The target is a winged helix domain-containing protein from the Acinetobacter calcoaceticus/baumannii complex, possibly a single domain of it.

Target sequence: LREFSILFARIITSYQVEIEVEDLNAILSEGYELLLEPASRLLYTEQNGILKFWGNGEELPIVESFATQLKSIADGKSIPFNSELNNTDILENIVQLLNNSILMLLPPAE

Starting minibinder sequence: SPRAERAARALQEFLAEQARILEAIEERHRGREGTREFRRDMIRFRIHFRAALSELRERLARQ

Co-folded model of the target and the binder:
Amino acid sequence: LREFSILFARIITSYQVEIEVEDLNAILSEGYELLLEPASRLLYTEQNGILKFWGNGEELPIVESFATQLKSIADGKSIPFNSELNNTDILENIVQLLNNSILMLLPPAE
Amino acid sequence: SPRAERAARALQEFLAEQARILEAIEERHRGREGTREFRRDMIRFRIHFRAALSELRERLARQ
Repeated sequence: LREFSILFARIITSYQVEIEVEDLNAILSEGYELLLEPASRLLYTEQNGILKFWGNGEELPIVESFATQLKSIADGKSIPFNSELNNTDILENIVQLLNNSILMLLPPAE
Repeated sequence: SPRAERAARALQEFLAEQARILEAIEERHRGREGTREFRRDMIRFRIHFRAALSELRERLARQ
């Protein structure tokens, strides 16, 4: 049990590296998927075609060009993490959601 | 309980394996921790660790 705590602490300390947009550019062509972090809550409302999002109780500023895909994620789907997301404003949104533990990336199944 | 013991053992083995992977990354980049290559490896470790942990949770829940 003491060794488990030591191993966990080592991993958590290294896990603190914050993701930046440049880090995501390197993996756009590698078959990752983007999905909801299992422990998080992501909610949305839609009124007159305008989507608003809340993550863990706080409103999230989401660019319009990413809103439909984020809605799919909030509904429980994963989306391909590929060149369709290669837009600086979208990637900045994704970086914030990854660093806030609302979303996660899933490596390809192989 | 036997089920709880298997789950604890599986988690211990998982964390030990993740620690070995992390240690290999750190050793590979000893003295070069400010490089883009080290950052790339650490970011990929973070991504893969979270996904592997999620997979472990699912596997244990099926038992």

All structures and binding effects described here are computed predictions, which only experiments could confirm.

The first mutant, L22→V + E23→R, leaves predicted affinity about where it was. In binder helix 1, position 22 trades packing against target S14 for packing against target I11, while position 23 gives up a marginal contact with target R10. Several packing contacts from helix 2 also lapse, at no evident net cost. The starting design remains the incumbent.

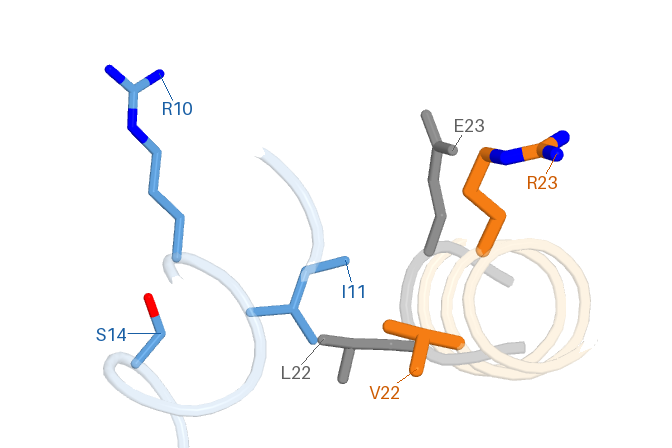
L22→V + E23→R near target R10, I11 and S14, with old side chains in gray, new ones in orange and target residues in blue. These views use one predicted model apiece and draw its polar contacts as dashes; the text goes by what most predictions agree on, which may be fewer bonds.

With R40→L + R50→H, both in helix 2, predicted affinity increases. Binder R40 has no stable partner, whereas leucine rests against target D23 and A26. At position 50, histidine replaces the salt bridge to target E37 with a hydrogen bond, keeps the packing against E37 and M104, and both touches and hydrogen-bonds to target Y15. Either substitution could account for the gain, and both are carried forward.

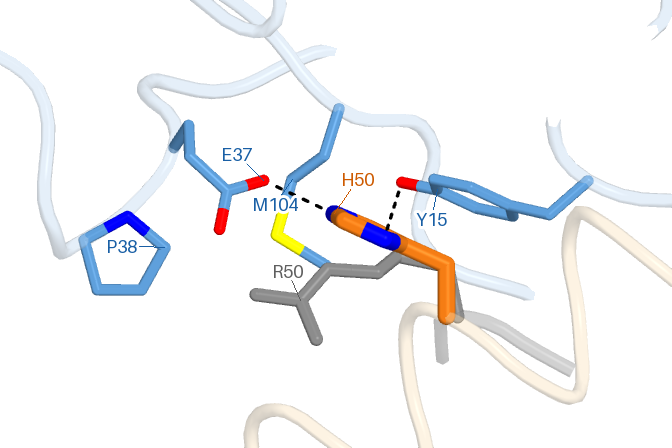
R50→H beside target Y15, E37, P38 and M104.

Q12→E performs on a par with the incumbent in silico. Glutamine and glutamate are similar in shape, and both lie against target F4 from this helix 1 position. The added charge finds no partner, and Q12 stays.

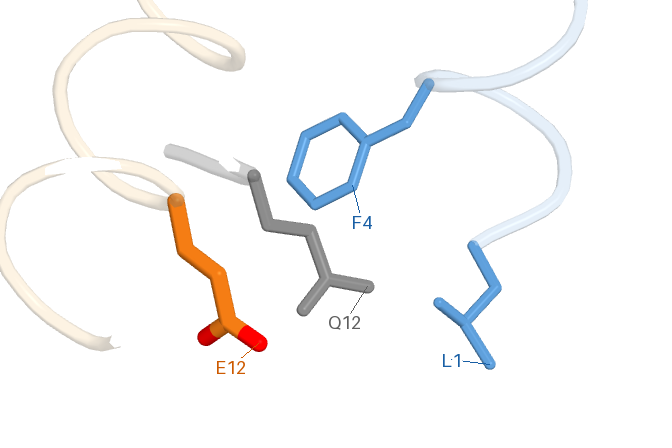
Q12→E beside target L1 and F4.

A16→R makes little difference to predicted affinity. The helix 1 alanine has no lasting contact with the target, and the longer arginine only grazes target E3, which seems too little to matter. The incumbent is unchanged.

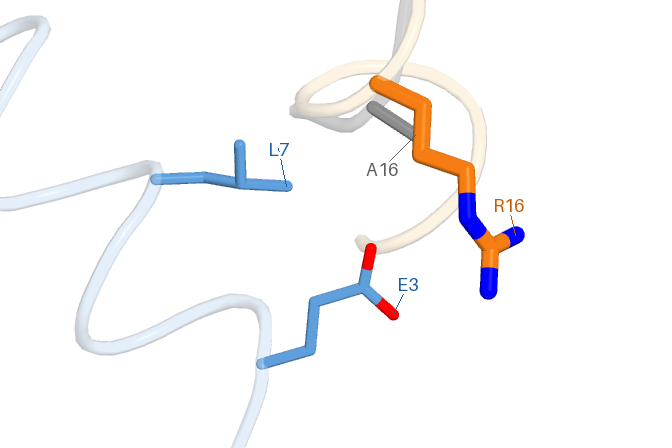
A16→R near target E3 and L7.

I47→W underperforms the incumbent by a wide margin in silico. From the middle of helix 2, isoleucine fits against target Y32, L105 and P107. Tryptophan reaches target I19 and I27 but leaves P107, and binder H50 loses its hold on target Y15. The bulky ring probably disturbs the fit of its neighbors, so I47 is retained.

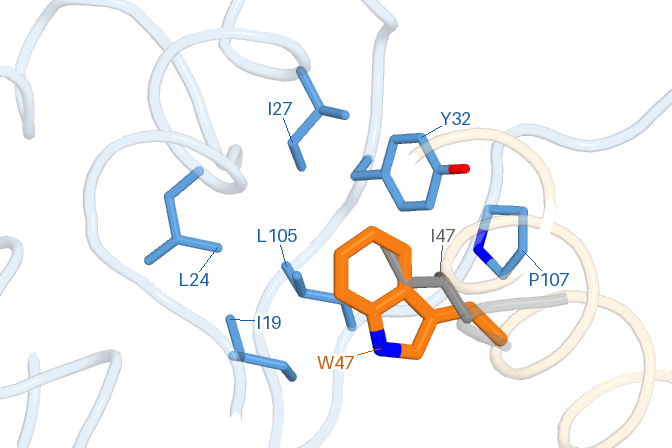
I47→W among target I19, I27, Y32, L105 and P107.

Predicted affinity increases with F49→K, in helix 2. Lysine's long carbon chain preserves the packing that phenylalanine makes with target I11 and Y15, and its amino group adds hydrogen bonds to target S14 and the I11 backbone. Binder R46 also recovers a hydrogen bond to target N99, although a few other contacts fade. The site appears to suit a side chain that can both pack and donate hydrogen bonds, and K49 joins the incumbent.

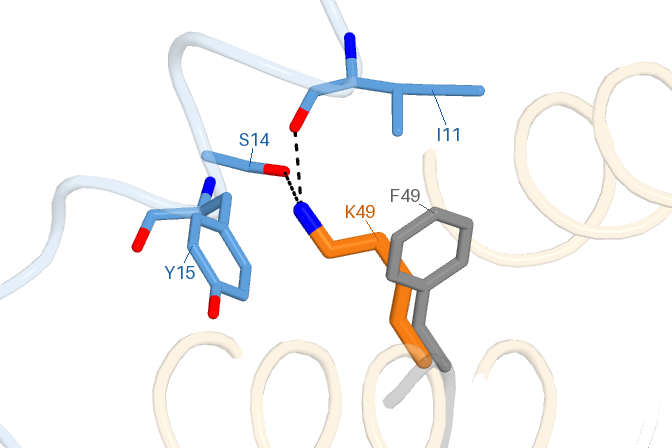
F49→K beside target I11, S14 and Y15.

A16→R, now on the K49 background, again gives no clear change in predicted affinity. Alanine here brushes target L7, while arginine forms a salt bridge with target E3. Such a pair may gain little over leaving both charges in water. The binder keeps A16.

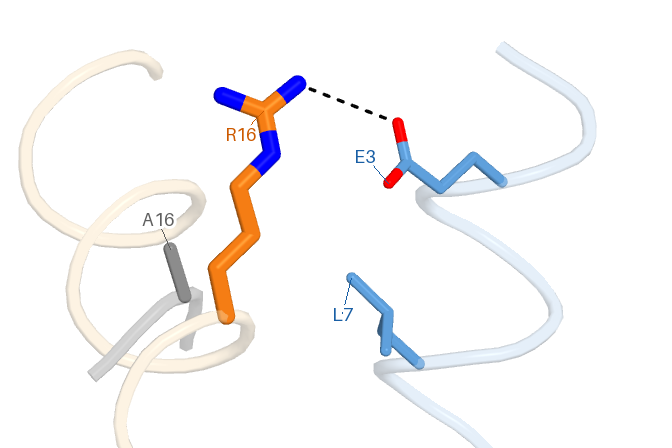
A16→R with target E3 and L7.

The E26→L mutant outperforms the incumbent in silico. This helix 1 position gives up a salt bridge to target R10 and settles against the ring of target Y15. Contacts change along the helix, with binder L15, A19 and L22 picking up target S5, F8 and I12 respectively, while binder L15 and K49 leave target I11. Better nonpolar packing likely outweighs the lost charge pair, and L26 is carried forward.

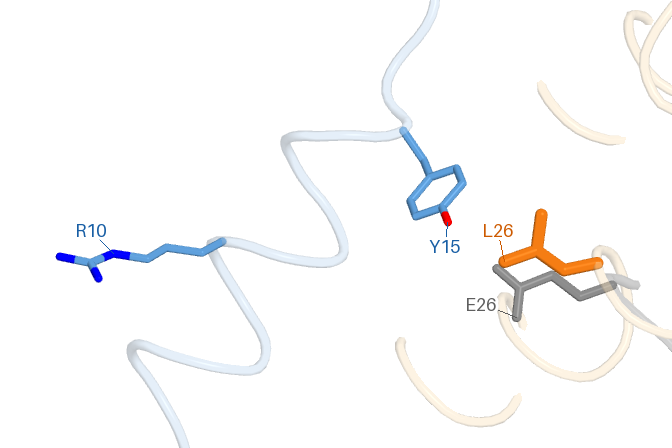
E26→L with target R10 and Y15.

L40→R + H50→R restores two starting residues, and predicted affinity decreases. Position 40 loses its contact with target A26. Arginine at 50 makes a salt bridge to target E37 but lacks histidine's packing against E37, S101 and M104. This agrees with the earlier result for the pair, though it still does not separate the two positions. L40 and H50 stay.

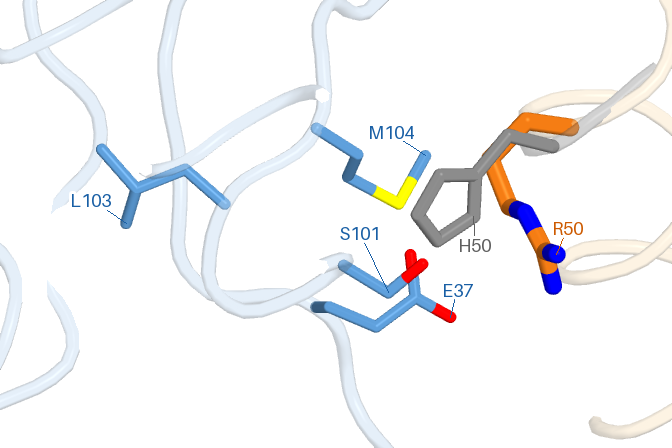
H50→R beside target E37, S101, L103 and M104.

For A16→I, predicted affinity holds roughly steady. Binder A16 now lies against target F8, and isoleucine makes the same contact without finding another. The extra bulk seems to offer nothing and is not adopted.

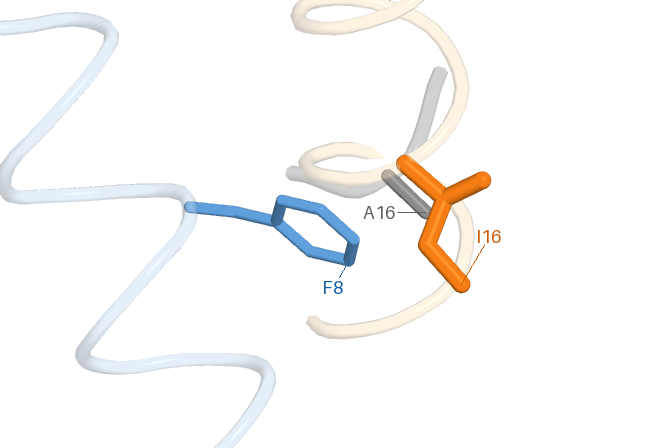
A16→I beside target F8.

Predicted affinity decreases sharply with R39→Y. In helix 2, this arginine forms salt bridges with target E20 and D23 and a hydrogen bond to the E18 backbone. Tyrosine hydrogen-bonds to target E22 and D23 instead, but has no charge to complement this acidic patch. The binder shifts on the target, and its L22 and L26 come away from target Y15, suggesting that R39 helps position both helices. The arginine is kept.

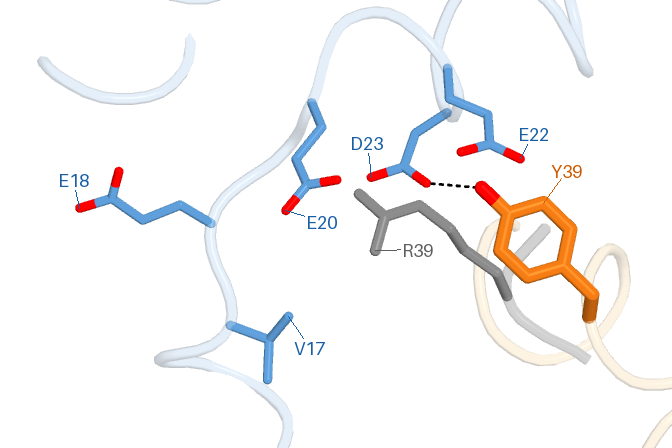
R39→Y near target E18, E20, E22 and D23.

R46→D underperforms in silico. From helix 2, arginine extends along target Q16 and I19 and hydrogen-bonds to target N99 and the V17 backbone. Aspartate only touches target Y15, presumably because it is too short and cannot donate those bonds. New contacts from binder R36 to target E22 and D23 do not make up the difference, so the incumbent stands.

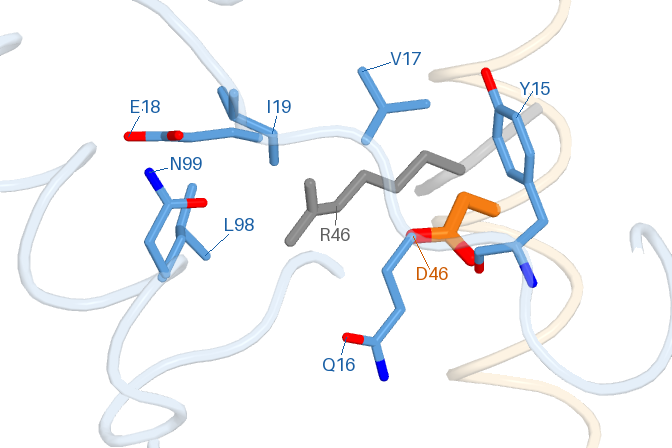
R46→D among target Y15, Q16, V17, I19 and N99.

With L40→A, predicted affinity decreases. Alanine falls short of target A26, which leucine covers, and binder H48 stops packing against target Y32. This single substitution shows that leucine contributes in its own right, probably through nonpolar contact that neither alanine nor arginine sustains. L40 remains.

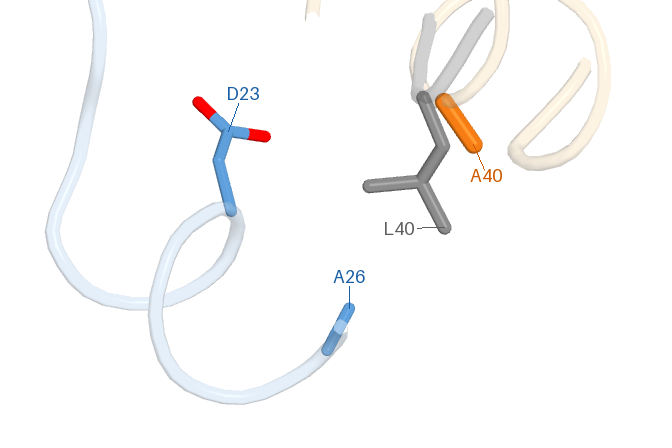
L40→A beside target D23 and A26.

M42→Y brings a large decrease in predicted affinity. Like methionine, tyrosine at this helix 2 position contacts target Y15 and V17, and it even adds a hydrogen bond to the Y15 backbone. However, binder L22 and L26 lose target Y15, and binder L15 loses target S5. The rigid ring may crowd out helix 1 where flexible methionine leaves room. M42 is retained.

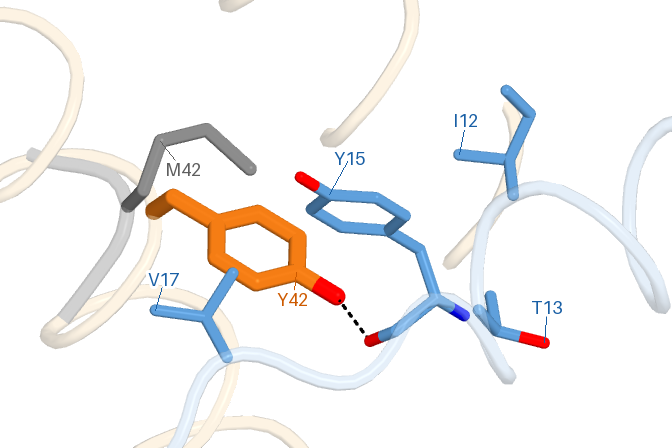
M42→Y among target I12, T13, Y15 and V17.

The helix 2 double mutant H50→R + S54→L underperforms the incumbent in silico. Arginine again exchanges histidine's hydrogen bond and packing for a salt bridge to target E37. Leucine keeps serine's contact with target M104 and adds P38, while binder R46 loses target Q16 and N99. Either substitution could be responsible, and neither is kept.

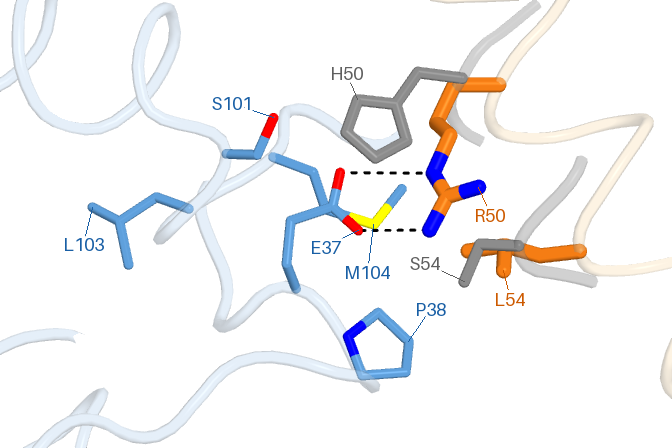
H50→R + S54→L near target E37, P38, S101 and M104.

For F45→L + H50→V, predicted affinity decreases. Both helix 2 side chains become smaller: leucine no longer reaches target I12, and valine keeps target M104 but loses S101 and the hydrogen bond to E37. Helix 1 also rearranges its contacts. The cost cannot be divided between the two substitutions, and the incumbent stays.

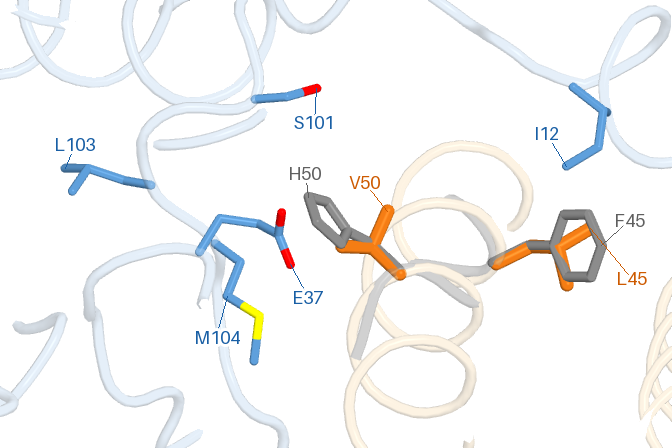
F45→L + H50→V near target I12, E37, S101 and M104.

S54→L on its own underperforms in silico. Leucine again touches target P38 as well as M104, but binder L22 loses target I12 and Y15, and binder L15 loses target S5. Bulk near the end of helix 2 may tilt helix 1 away, since the local contacts alone do not explain the result. S54 is kept.

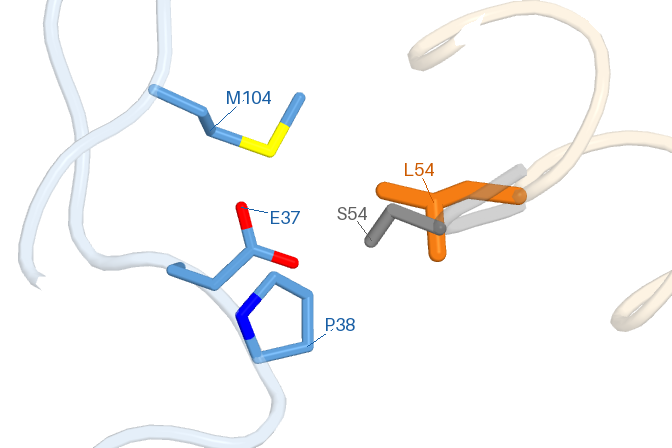
S54→L beside target E37, P38 and M104.

R39→K decreases predicted affinity. Lysine preserves the salt bridges to target E20 and D23 but misses the hydrogen bond to the E18 backbone, and binder R46 and K49 lose target Q16. The penalty is smaller than with tyrosine, suggesting that positive charge does part of the job and arginine's branched hydrogen-bonding tip adds to it. R39 stays.

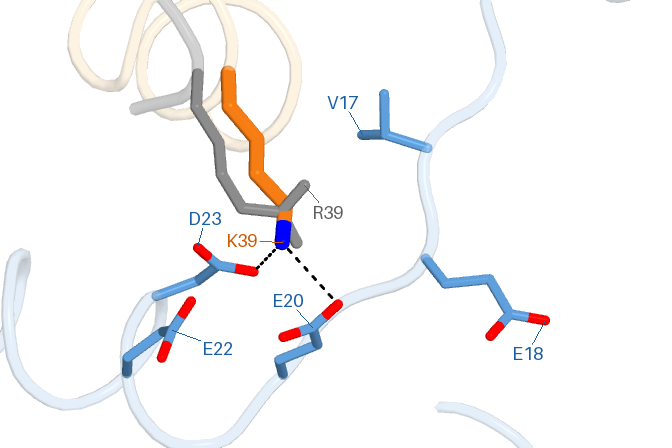
R39→K near target E18, E20, E22 and D23.

The best design overall carries E26→L + R40→L + F49→K + R50→H. It far outperforms the starting design in silico, and its interface is predicted with confidence.

Final sequence: SPRAERAARALQEFLAEQARILEAILERHRGREGTREFRLDMIRFRIHKHAALSELRERLARQ

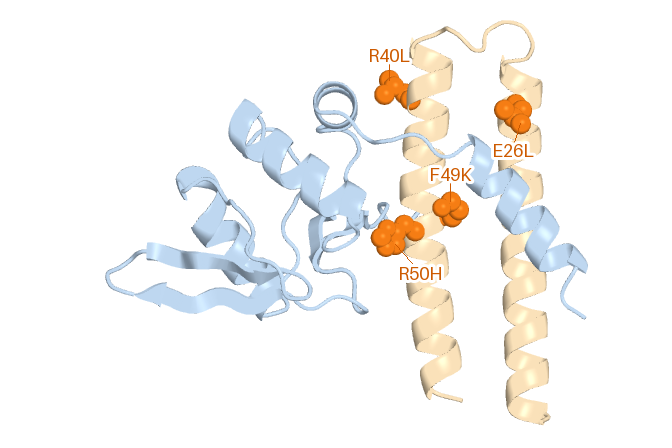
The final complex, with the target in pale blue, the binder in pale orange and side chains that differ from the start as orange spheres.

Against this target, the predictions favor a binder whose helix 2 carries the polar anchors. Arginine is preferred at 39, for the target's acidic E20 and D23 and the E18 backbone, and at 46, for target N99 and the V17 backbone. Binder K49 and H50 each combine packing with hydrogen bonding, finally to target Q16 and E37 respectively, although H50 is only tested alongside other substitutions. Binder I43, R44 and H48 meet target I19, E30 and Y32 respectively, but are never varied.

The nonpolar contacts favor medium-sized side chains: binder L40 on target A26, M42 on target Y15 and V17, and I47 on target Y32 and L105. From helix 1, binder L15, A19, L22 and L26 cover the target surface formed by F8, I12 and Y15, while positions 12 and 16 tolerate the substitutions tried.

The predictions argue against large aromatics at binder positions 39, 42 and 47, aspartate at 46, alanine at 40 and leucine at 54. They also caution against judging a substitution by its own new contacts, since several mutants gain one locally while helix 1 loses its packing on target Y15.